Fitting a helical minibinder to a charged surface on RusA

The site on this target, the crossover junction endodeoxyribonuclease RusA from Alcaligenaceae, mixes acidic, basic and nonpolar side chains across its helices and loops. Covering such a surface displaces water from charged groups, so a binder has to offer them new partners while also fitting the greasy patches between them. All structures and binding effects here are predictions from modelled interfaces, not measurements.

Target sequence: MTVIELPFPPSVNSYWRSPNSGKLAGRTLISEKGRVYRADVLEVAARYRVPMIRGRVAVTIDAFMPDRRRRDLDNMLKALLDGLVHARVIEDDSLIDKLSIERCGMAPKGFVRVFINPIRNQEAS

Starting binder, 69 residues forming two helices: GRAALIFRFFLRDLREDFRNLSQFYREHLKEARRNASRRERREARREFVRELRRNMRLNFRVYRRKLRQ

Predicted complex (target, then binder):
């Protein structure tokens, strides 16, 4: 089991940007906020020497909100999961067989606590 | 130390951006050969260069900020 605490992720709408014109118009690209978040996740993973968990995983997320504003829990997932893949904590989003997220209170600036467990249903061990 | 680690993050993101944009524009170049004029292909190449430059600038800003923290 891996446990990692990460900064509170930006919302999905803040994580992506759409170019205004050209051939890229209408496509989603990662925003500056998204790049900052990915860099923060990378640094935390390196600081705590978090190994990659290969194969299928269960991911549990305890969310500590930065304030009392209403936020949809699913809006936090894209940035967080992308950050974990980018930091090579997990191999890919498609290997998450179980995902749960829960509001667990509030903290200044907010944060998330992430639990990652391997799922061995496709291996003989 | 930390500065060397952040520099490695910067280089890794730079390589990933180049790879992702190149893949996108290779797909567009395939489509352009089939369906687009020479003018449209030139515009696509110019857009690729502009977006690559924008991503490099963002990467410099993000990781320079982390070095200052």
């Amino acid at each position: 089991m891996t446990v990692i605490e990460l900064p509170f992720p930006p919302s999905v709408n803040s994580y992506w940007r759409s170019p205004n014109s050209g051939k890229l118009a209408g496509r989603t690209l990662i925003s500056e906020k998204g790049r900052v978040y990915r860099a923060d996740v990378l640094e935390v993973a390196a600081r705590y020497r978090v190994p990659m968990i290969r194969g299928r995983v269960a991911v549990t997320i305890d969310a500590f909100m930065p304030d009392r504003r209403r936020r949809d829990l699913d809006n936090m997932l894209k940035a967080l999961l992308d950050g974990l893949v980018h930091a090579r904590v997990i191999e890919d989003d498609s290997l998450i067989d179980k995902l749960s997220i829960e509001r667990c209170g509030m903290a200044p600036k907010g944060f998330v606590r992430v639990f990652i467990n391997p799922i061995r249903n496709q291996e003989a061990s | 130390g930390r500065a060397a680690l952040i520099f490695r993050f910067f280089l890794r993101d730079l390589r990933e951006d180049f790879r992702n944009l190149s893949q996108f524009y290779r797909e567009h170049l395939k489509e352009a050969r089939r369906n687009a004029s020479r003018r449209e292909r030139r515009e696509a190449r110019r857009e690729f260069v502009r977006e690559l430059r924008r991503n490099m600038r963002l990467n410099f800003r993000v990781y320079r900020r982390k070095l200052r923290q």

Each variant makes a few replacements in the best design so far, the incumbent, and is compared with it.

The first variant tries I6→L and L58→E, and predicted binding rises sharply. Binder position 6, in the first helix, only grazes target E43 with either side chain. In the second helix, L58 lies against target E32 and R35, and glutamate there gains a salt bridge to R35 despite sitting near the acidic E32. That bridge is the likelier source of the gain, although the replacements are not tested apart. Both are carried forward.

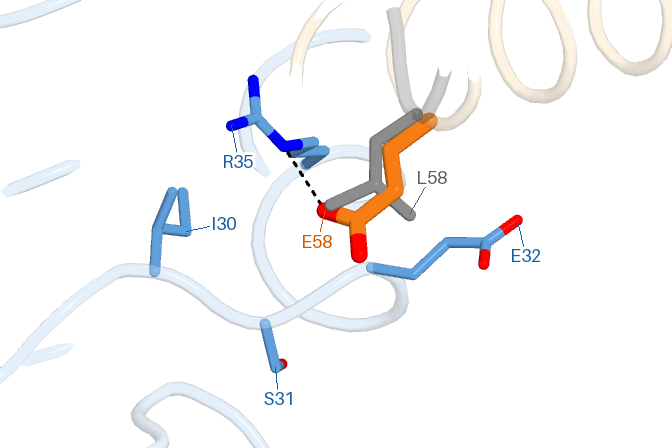
L58→E beside target E32 and R35, with the old side chain gray, the new one orange and target residues blue. Throughout, dashed lines are the polar contacts of just the one model drawn; some don't hold up in repeat predictions, and the text doesn't count them.

In the F9→Y, F24→Y variant, modelled recognition of the target is poorer than in the incumbent. Both replacements add a hydroxyl to a ring in the first helix. Binder position 9 keeps target L42 but loses A46, while position 24 leaves target K23, L24 and R27 and merely brushes A25. Either loss of packing could be responsible.

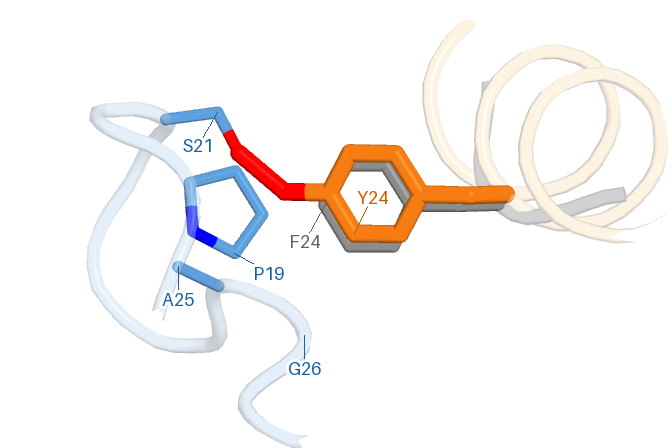
F24→Y near target P19, S21 and A25, with the old binder laid onto the new pose.

Checked in silico, F9→Y with E47→Q looks like a large downgrade. The binder's Y9 again misses target A46. In the second helix, Q47 keeps glutamate's hydrogen bonds to the backbone of target K23 and L24 and adds one to that of S21. The contacts do little to explain so large a drop.

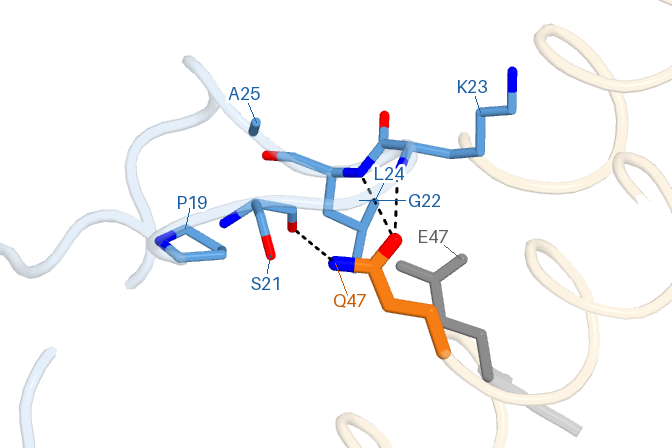
E47→Q beside the target loop from S21 to A25.

Against the target, the variant combining F9→Y, F24→Y and E47→Q is predicted to perform worse than the incumbent. Binder Y9 still lacks target A46, and Q47 still holds the loop backbone, but Y24 now rests against target L24, R27 and L29 and hydrogen bonds to the R27 backbone. The loss is smaller than in the previous variant, suggesting that Y24 helps in this setting.

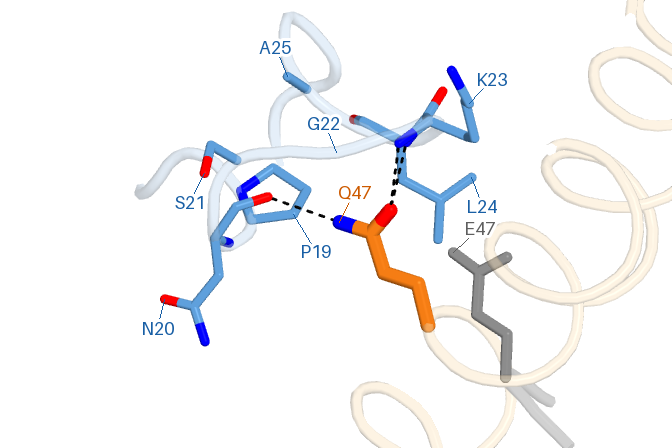
E47→Q with target G22, K23, L24 and their neighbors.

The computed effect of R2→A, F24→L and Q69→F on binding is negative. Alanine removes the salt bridge from binder position 2 to target E43. The smaller leucine keeps target L24 and R27 but loses K23, and the terminal F69 finds no lasting partner. Binder F9 also shifts from target A46 toward H86 and A87, so the cost cannot be assigned to one replacement.

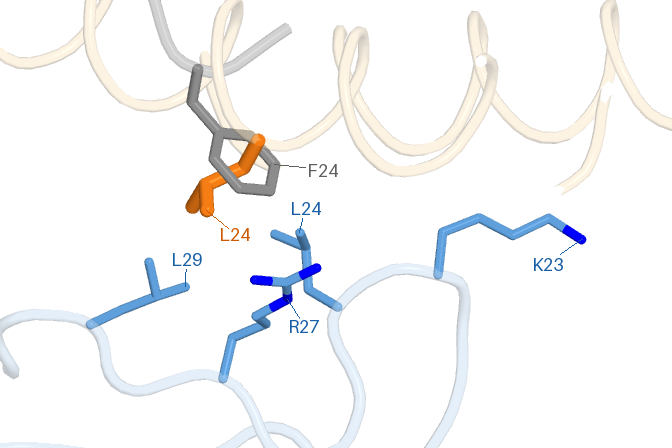
F24→L among target K23, L24, R27 and L29.

With R12→Y and E16→Y, binding rises, according to the model. In the binder's first helix, R12 hydrogen bonds to the backbone of target H86 but sits near the positive R88, while E16 forms a salt bridge with R88. Y12 keeps the backbone bond, and both tyrosines lie against H86. Aromatic packing and relief of repulsion plausibly outweigh the lost bridge, and binder D17 also gains a bridge to target R38. The pair joins the incumbent.

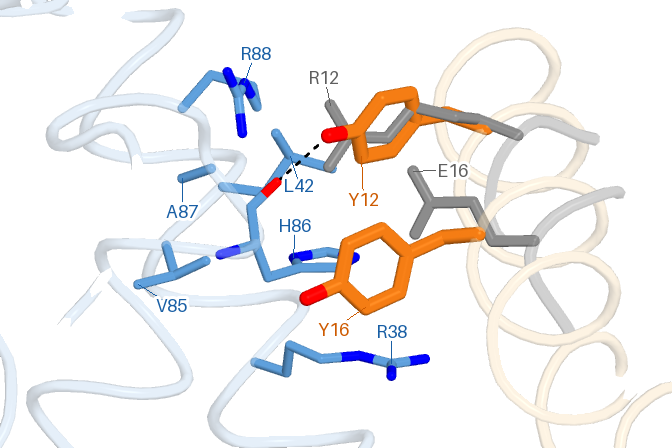
R12→Y and E16→Y around target H86 and R88.

In the D17→W, R61→I variant, predicted recognition is far poorer. In the incumbent, binder D17 pairs with target R35 and R38, and binder R61 with target E32. Nonpolar side chains cannot supply those salt bridges, which may be why the model finds no reliable way to place this variant.

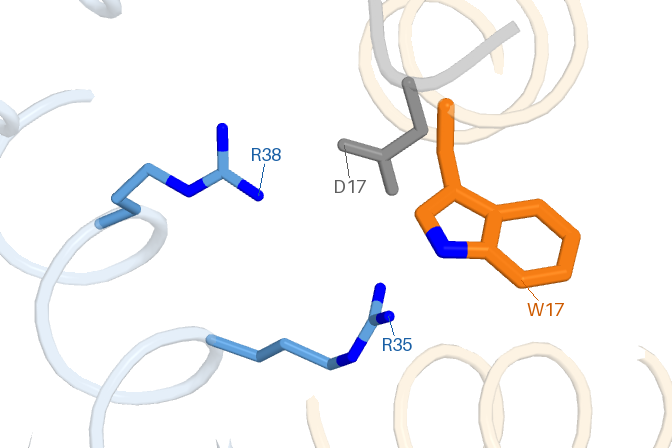
D17→W beside target R35 and R38.

On modelling, D13→Y with Y63→H looks like a severe downgrade. Binder D13 normally bridges to target R38 and hydrogen bonds to H86, while Y63, in the second helix, covers target A39. The variant gives up an acid and shrinks a ring, but its placement is too uncertain to show which matters more.

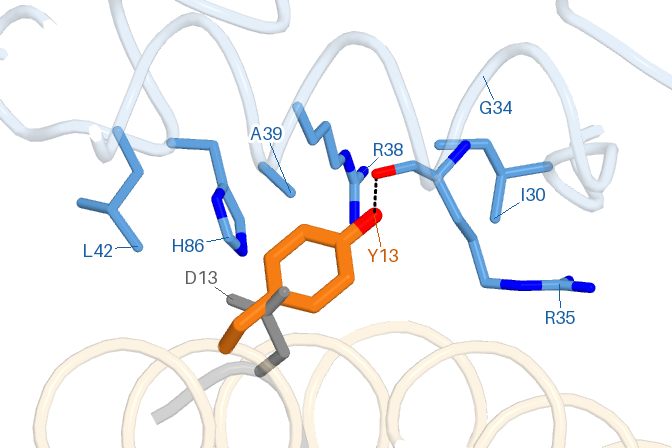
D13→Y near target R35, R38 and H86.

The F9→Y, E40→K, R54→P variant is expected to perform far worse against the target. This time binder Y9 retains target L42, E43 and A46, and position 40 has no lasting contact with either charge. P54 loses arginine's contact with target R17, and binder E58 and N59 lose some packing nearby. Proline lacks the backbone NH that a helix needs, so it may disturb the second helix.

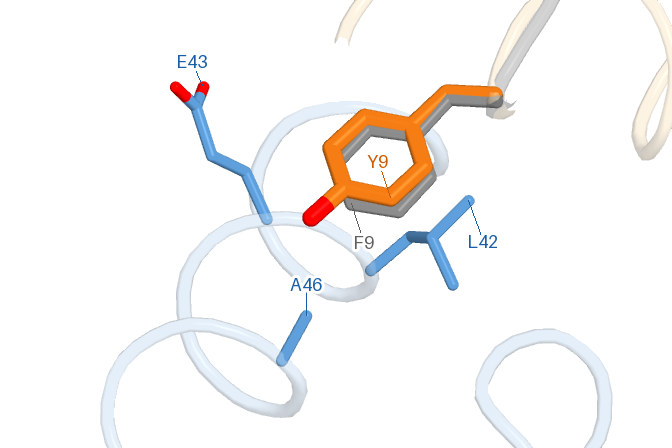
F9→Y against target L42, E43 and A46.

The predicted effect of F24→Y with E40→D is neutral. The binder's ring moves from target L24 and R27 to L29, and D40 only skims target K23. One packing site seems to be traded for a comparable one, and the incumbent stays.

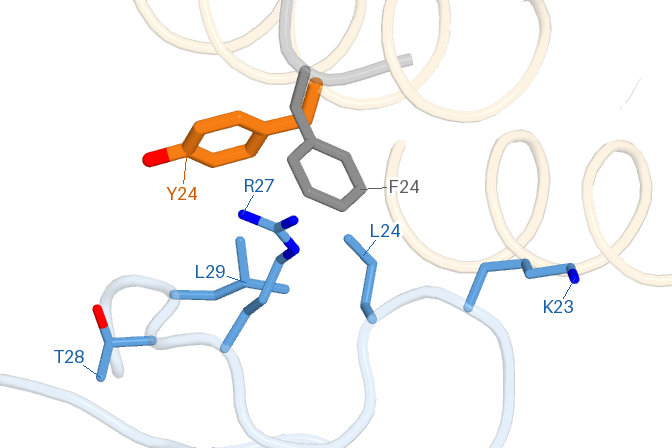
F24→Y near target L24, R27 and L29.

The next variant tries Y12→R, N55→A and E58→L, and modelled binding drops steeply. Binder R12 hydrogen bonds to target H86 but again approaches the positive R88. A55 loses asparagine's hydrogen bond to target R35, and L58 stays against R35 without the salt bridge. Stripping polar partners from that arginine is a plausible part of the cost.

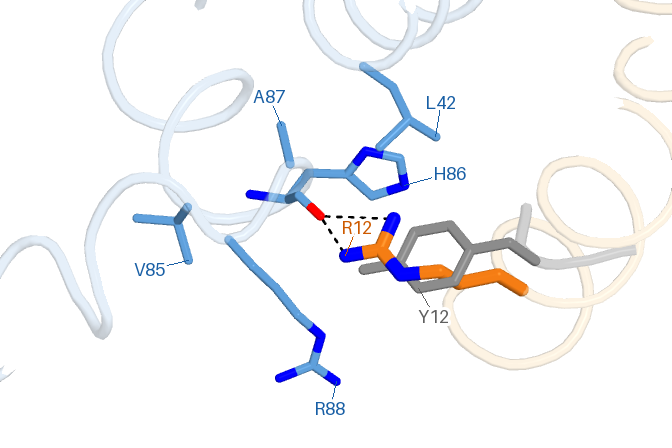
Y12→R beside target H86 and R88.

In the Y12→F, N55→Y variant, computed recognition is much poorer. Phenylalanine lacks the hydroxyl of binder Y12, which hydrogen bonds to the target H86 backbone, and tyrosine puts a bulky ring where the compact N55 meets target R35. No trustworthy complex emerges, so lost bonding and crowding remain conjectures.

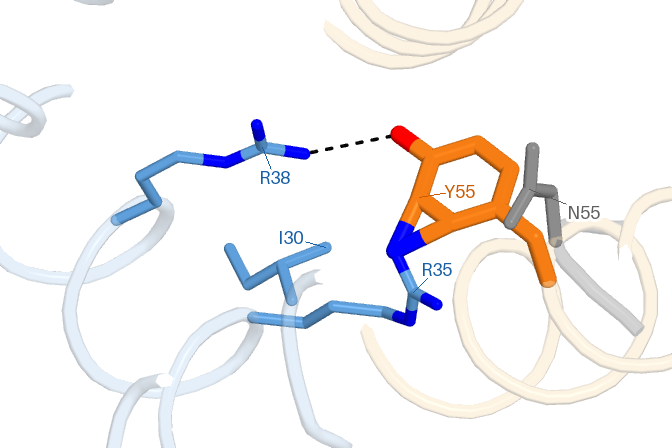
N55→Y near target I30, R35 and R38.

Checked in silico, R2→T with A44→D looks like a wash. The binder loses its salt bridge from position 2 to target E43, while position 44, formerly just in reach of target K23, gains one there. The two may cancel, or both may matter little. Neither replacement is kept.

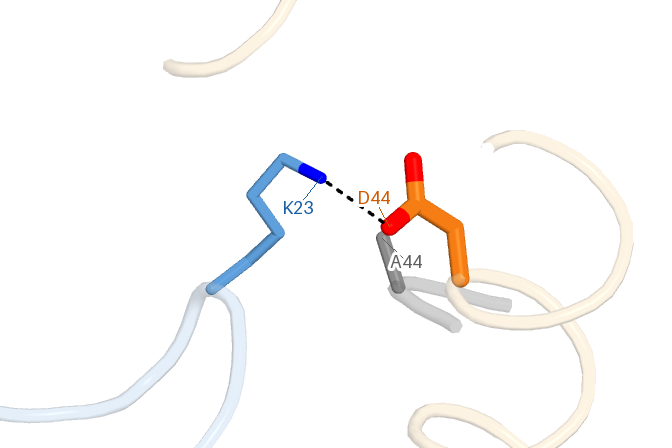
A44→D beside target K23.

Against the target, the D17→A, E47→Q, N55→S variant is predicted to perform far worse. Alanine cannot reproduce the binder's bridges to target R35 and R38, and serine may be too short to reach R35 as N55 does. Q47 has held the target loop in earlier models, so suspicion falls on the other two, though no dependable arrangement is available to check.

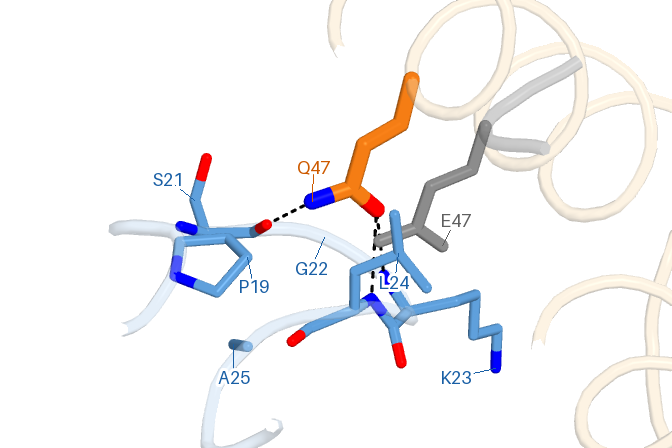
E47→Q near target S21, G22, K23 and L24.

The modelled effect of E40→Q with E51→S is negative. Binder position 40 remains disengaged. In the second helix, E51 bridges to target R17 and touches L24, whereas serine loses the bridge and hardly reaches L24. Binder E47 also loses its bond to the target L24 backbone. The length and charge of E51 probably help secure this loop.

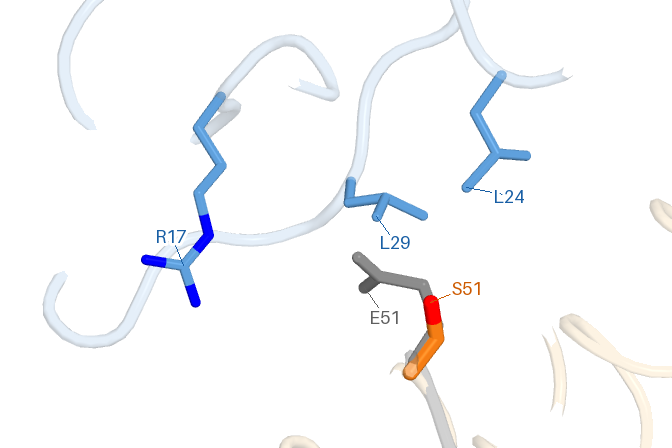
E51→S among target R17, L24 and L29.

With F24→Y, H28→Y and E47→Q, predicted binding rises. Binder Y24 lies against target R27 and L29, and binder E27 gains a salt bridge to target R27. Y28 gives up histidine's contact with target K23, while Q47 keeps G22 and the K23 backbone but releases L24. The loop seems to be held in a different way, although these mixed changes do not clearly explain the gain. All three replacements are carried forward.

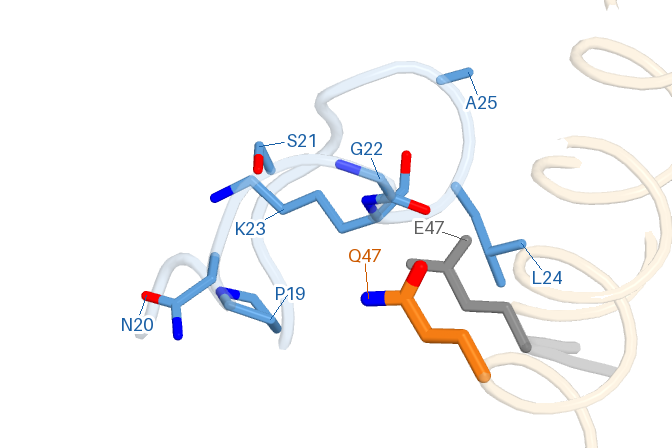
E47→Q alongside the target loop from P19 to A25.

In the Y16→P, E27→D, E58→L variant, predicted recognition is far poorer than in the incumbent. Proline removes a ring from target H86 and may bend the binder's first helix, aspartate shortens the reach to target R27, and leucine cannot bridge to target R35. Any of these could contribute, and the model cannot place the binder with confidence.

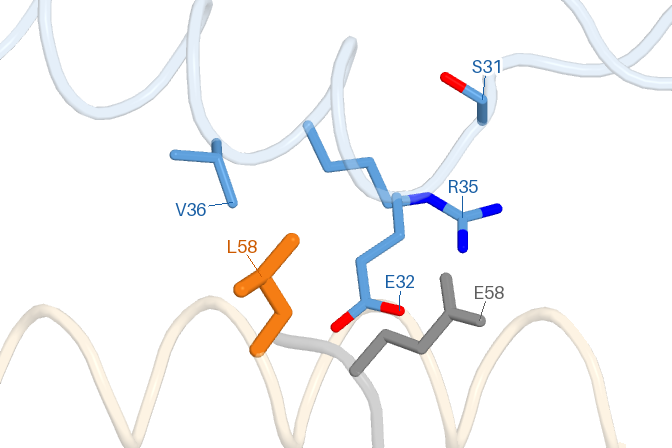
E58→L near target E32, R35 and V36.

On modelling, Y16→E with E40→D looks like a major downgrade. Binder E16 loses tyrosine's contact with target H86 and finds no substitute, while D40 gains a salt bridge to target K23. Along the first helix, F9 slips off target E43 and A46, and D17 loses R38. Since E40→D also appears in a neutral variant, the missing ring is the likelier cause.

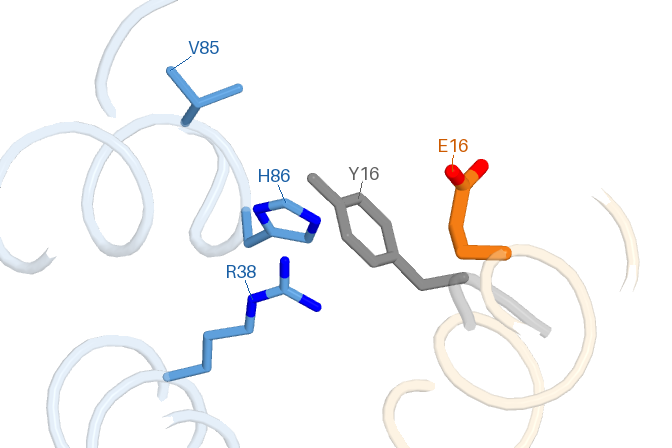
Y16→E near target R38, V85 and H86.

The Y12→H, D17→F, E58→S variant is expected to perform far worse against the target. It shrinks a binder ring that meets target H86 and removes both acids that pair with target R35. The complex is too uncertain to inspect, but the result fits the other losses seen when those acids are replaced.

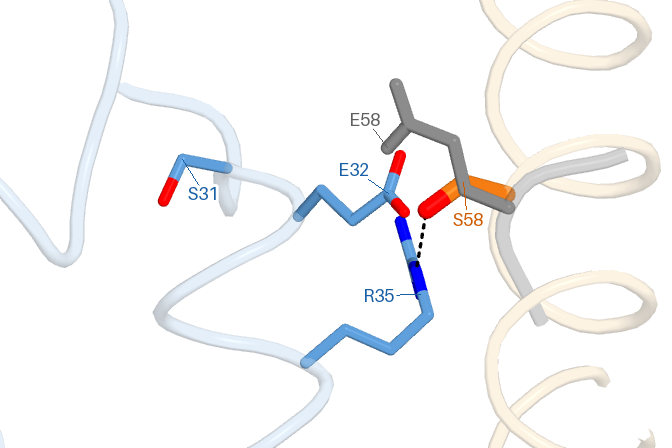
E58→S near target S31, E32 and R35.

The best design overall carries I6→L, R12→Y, E16→Y, F24→Y, H28→Y, E47→Q and L58→E. It is predicted to bind far better than the start, with a confidently modelled interface.

Final sequence: GRAALLFRFFLYDLRYDFRNLSQYYREYLKEARRNASRRERREARRQFVRELRRNMRENFRVYRRKLRQ

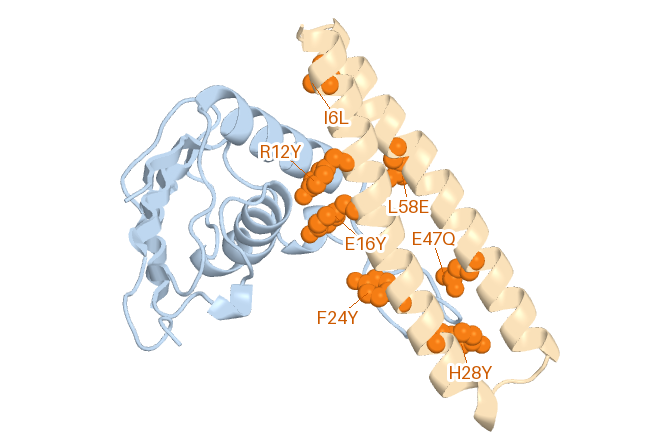
The final complex, with the target pale blue, the binder pale orange and side chains that differ from the start as orange spheres.

The predictions favor a binder that surrounds target R35 and R38 with acids at positions 13, 17 and 58, supported by the amides N55 and N59. They favor tyrosines at binder positions 12 and 16 against target H86, and phenylalanine at position 9 over target L42 and A46. Along the target loop, they favor E51 opposite R17, and Y24 with E27 opposite R27 and L29, with Y24, Y28 and Q47 supported only as a set. Binder R61 and K66 answer the target's acidic E32, D40 and E43, while V62 and Y63 cover V36 and A39.

The predictions disfavor removing the polar partners of target R35 and R38, putting charged residues back at binder positions 12 and 16, and placing proline in either helix. Every variant with tyrosine at position 9 also fares worse, and extra salt bridges to target K23 bring no overall gain in the variants that make them. Because replacements always come in groups, these preferences are firmer for the combinations than for any single residue.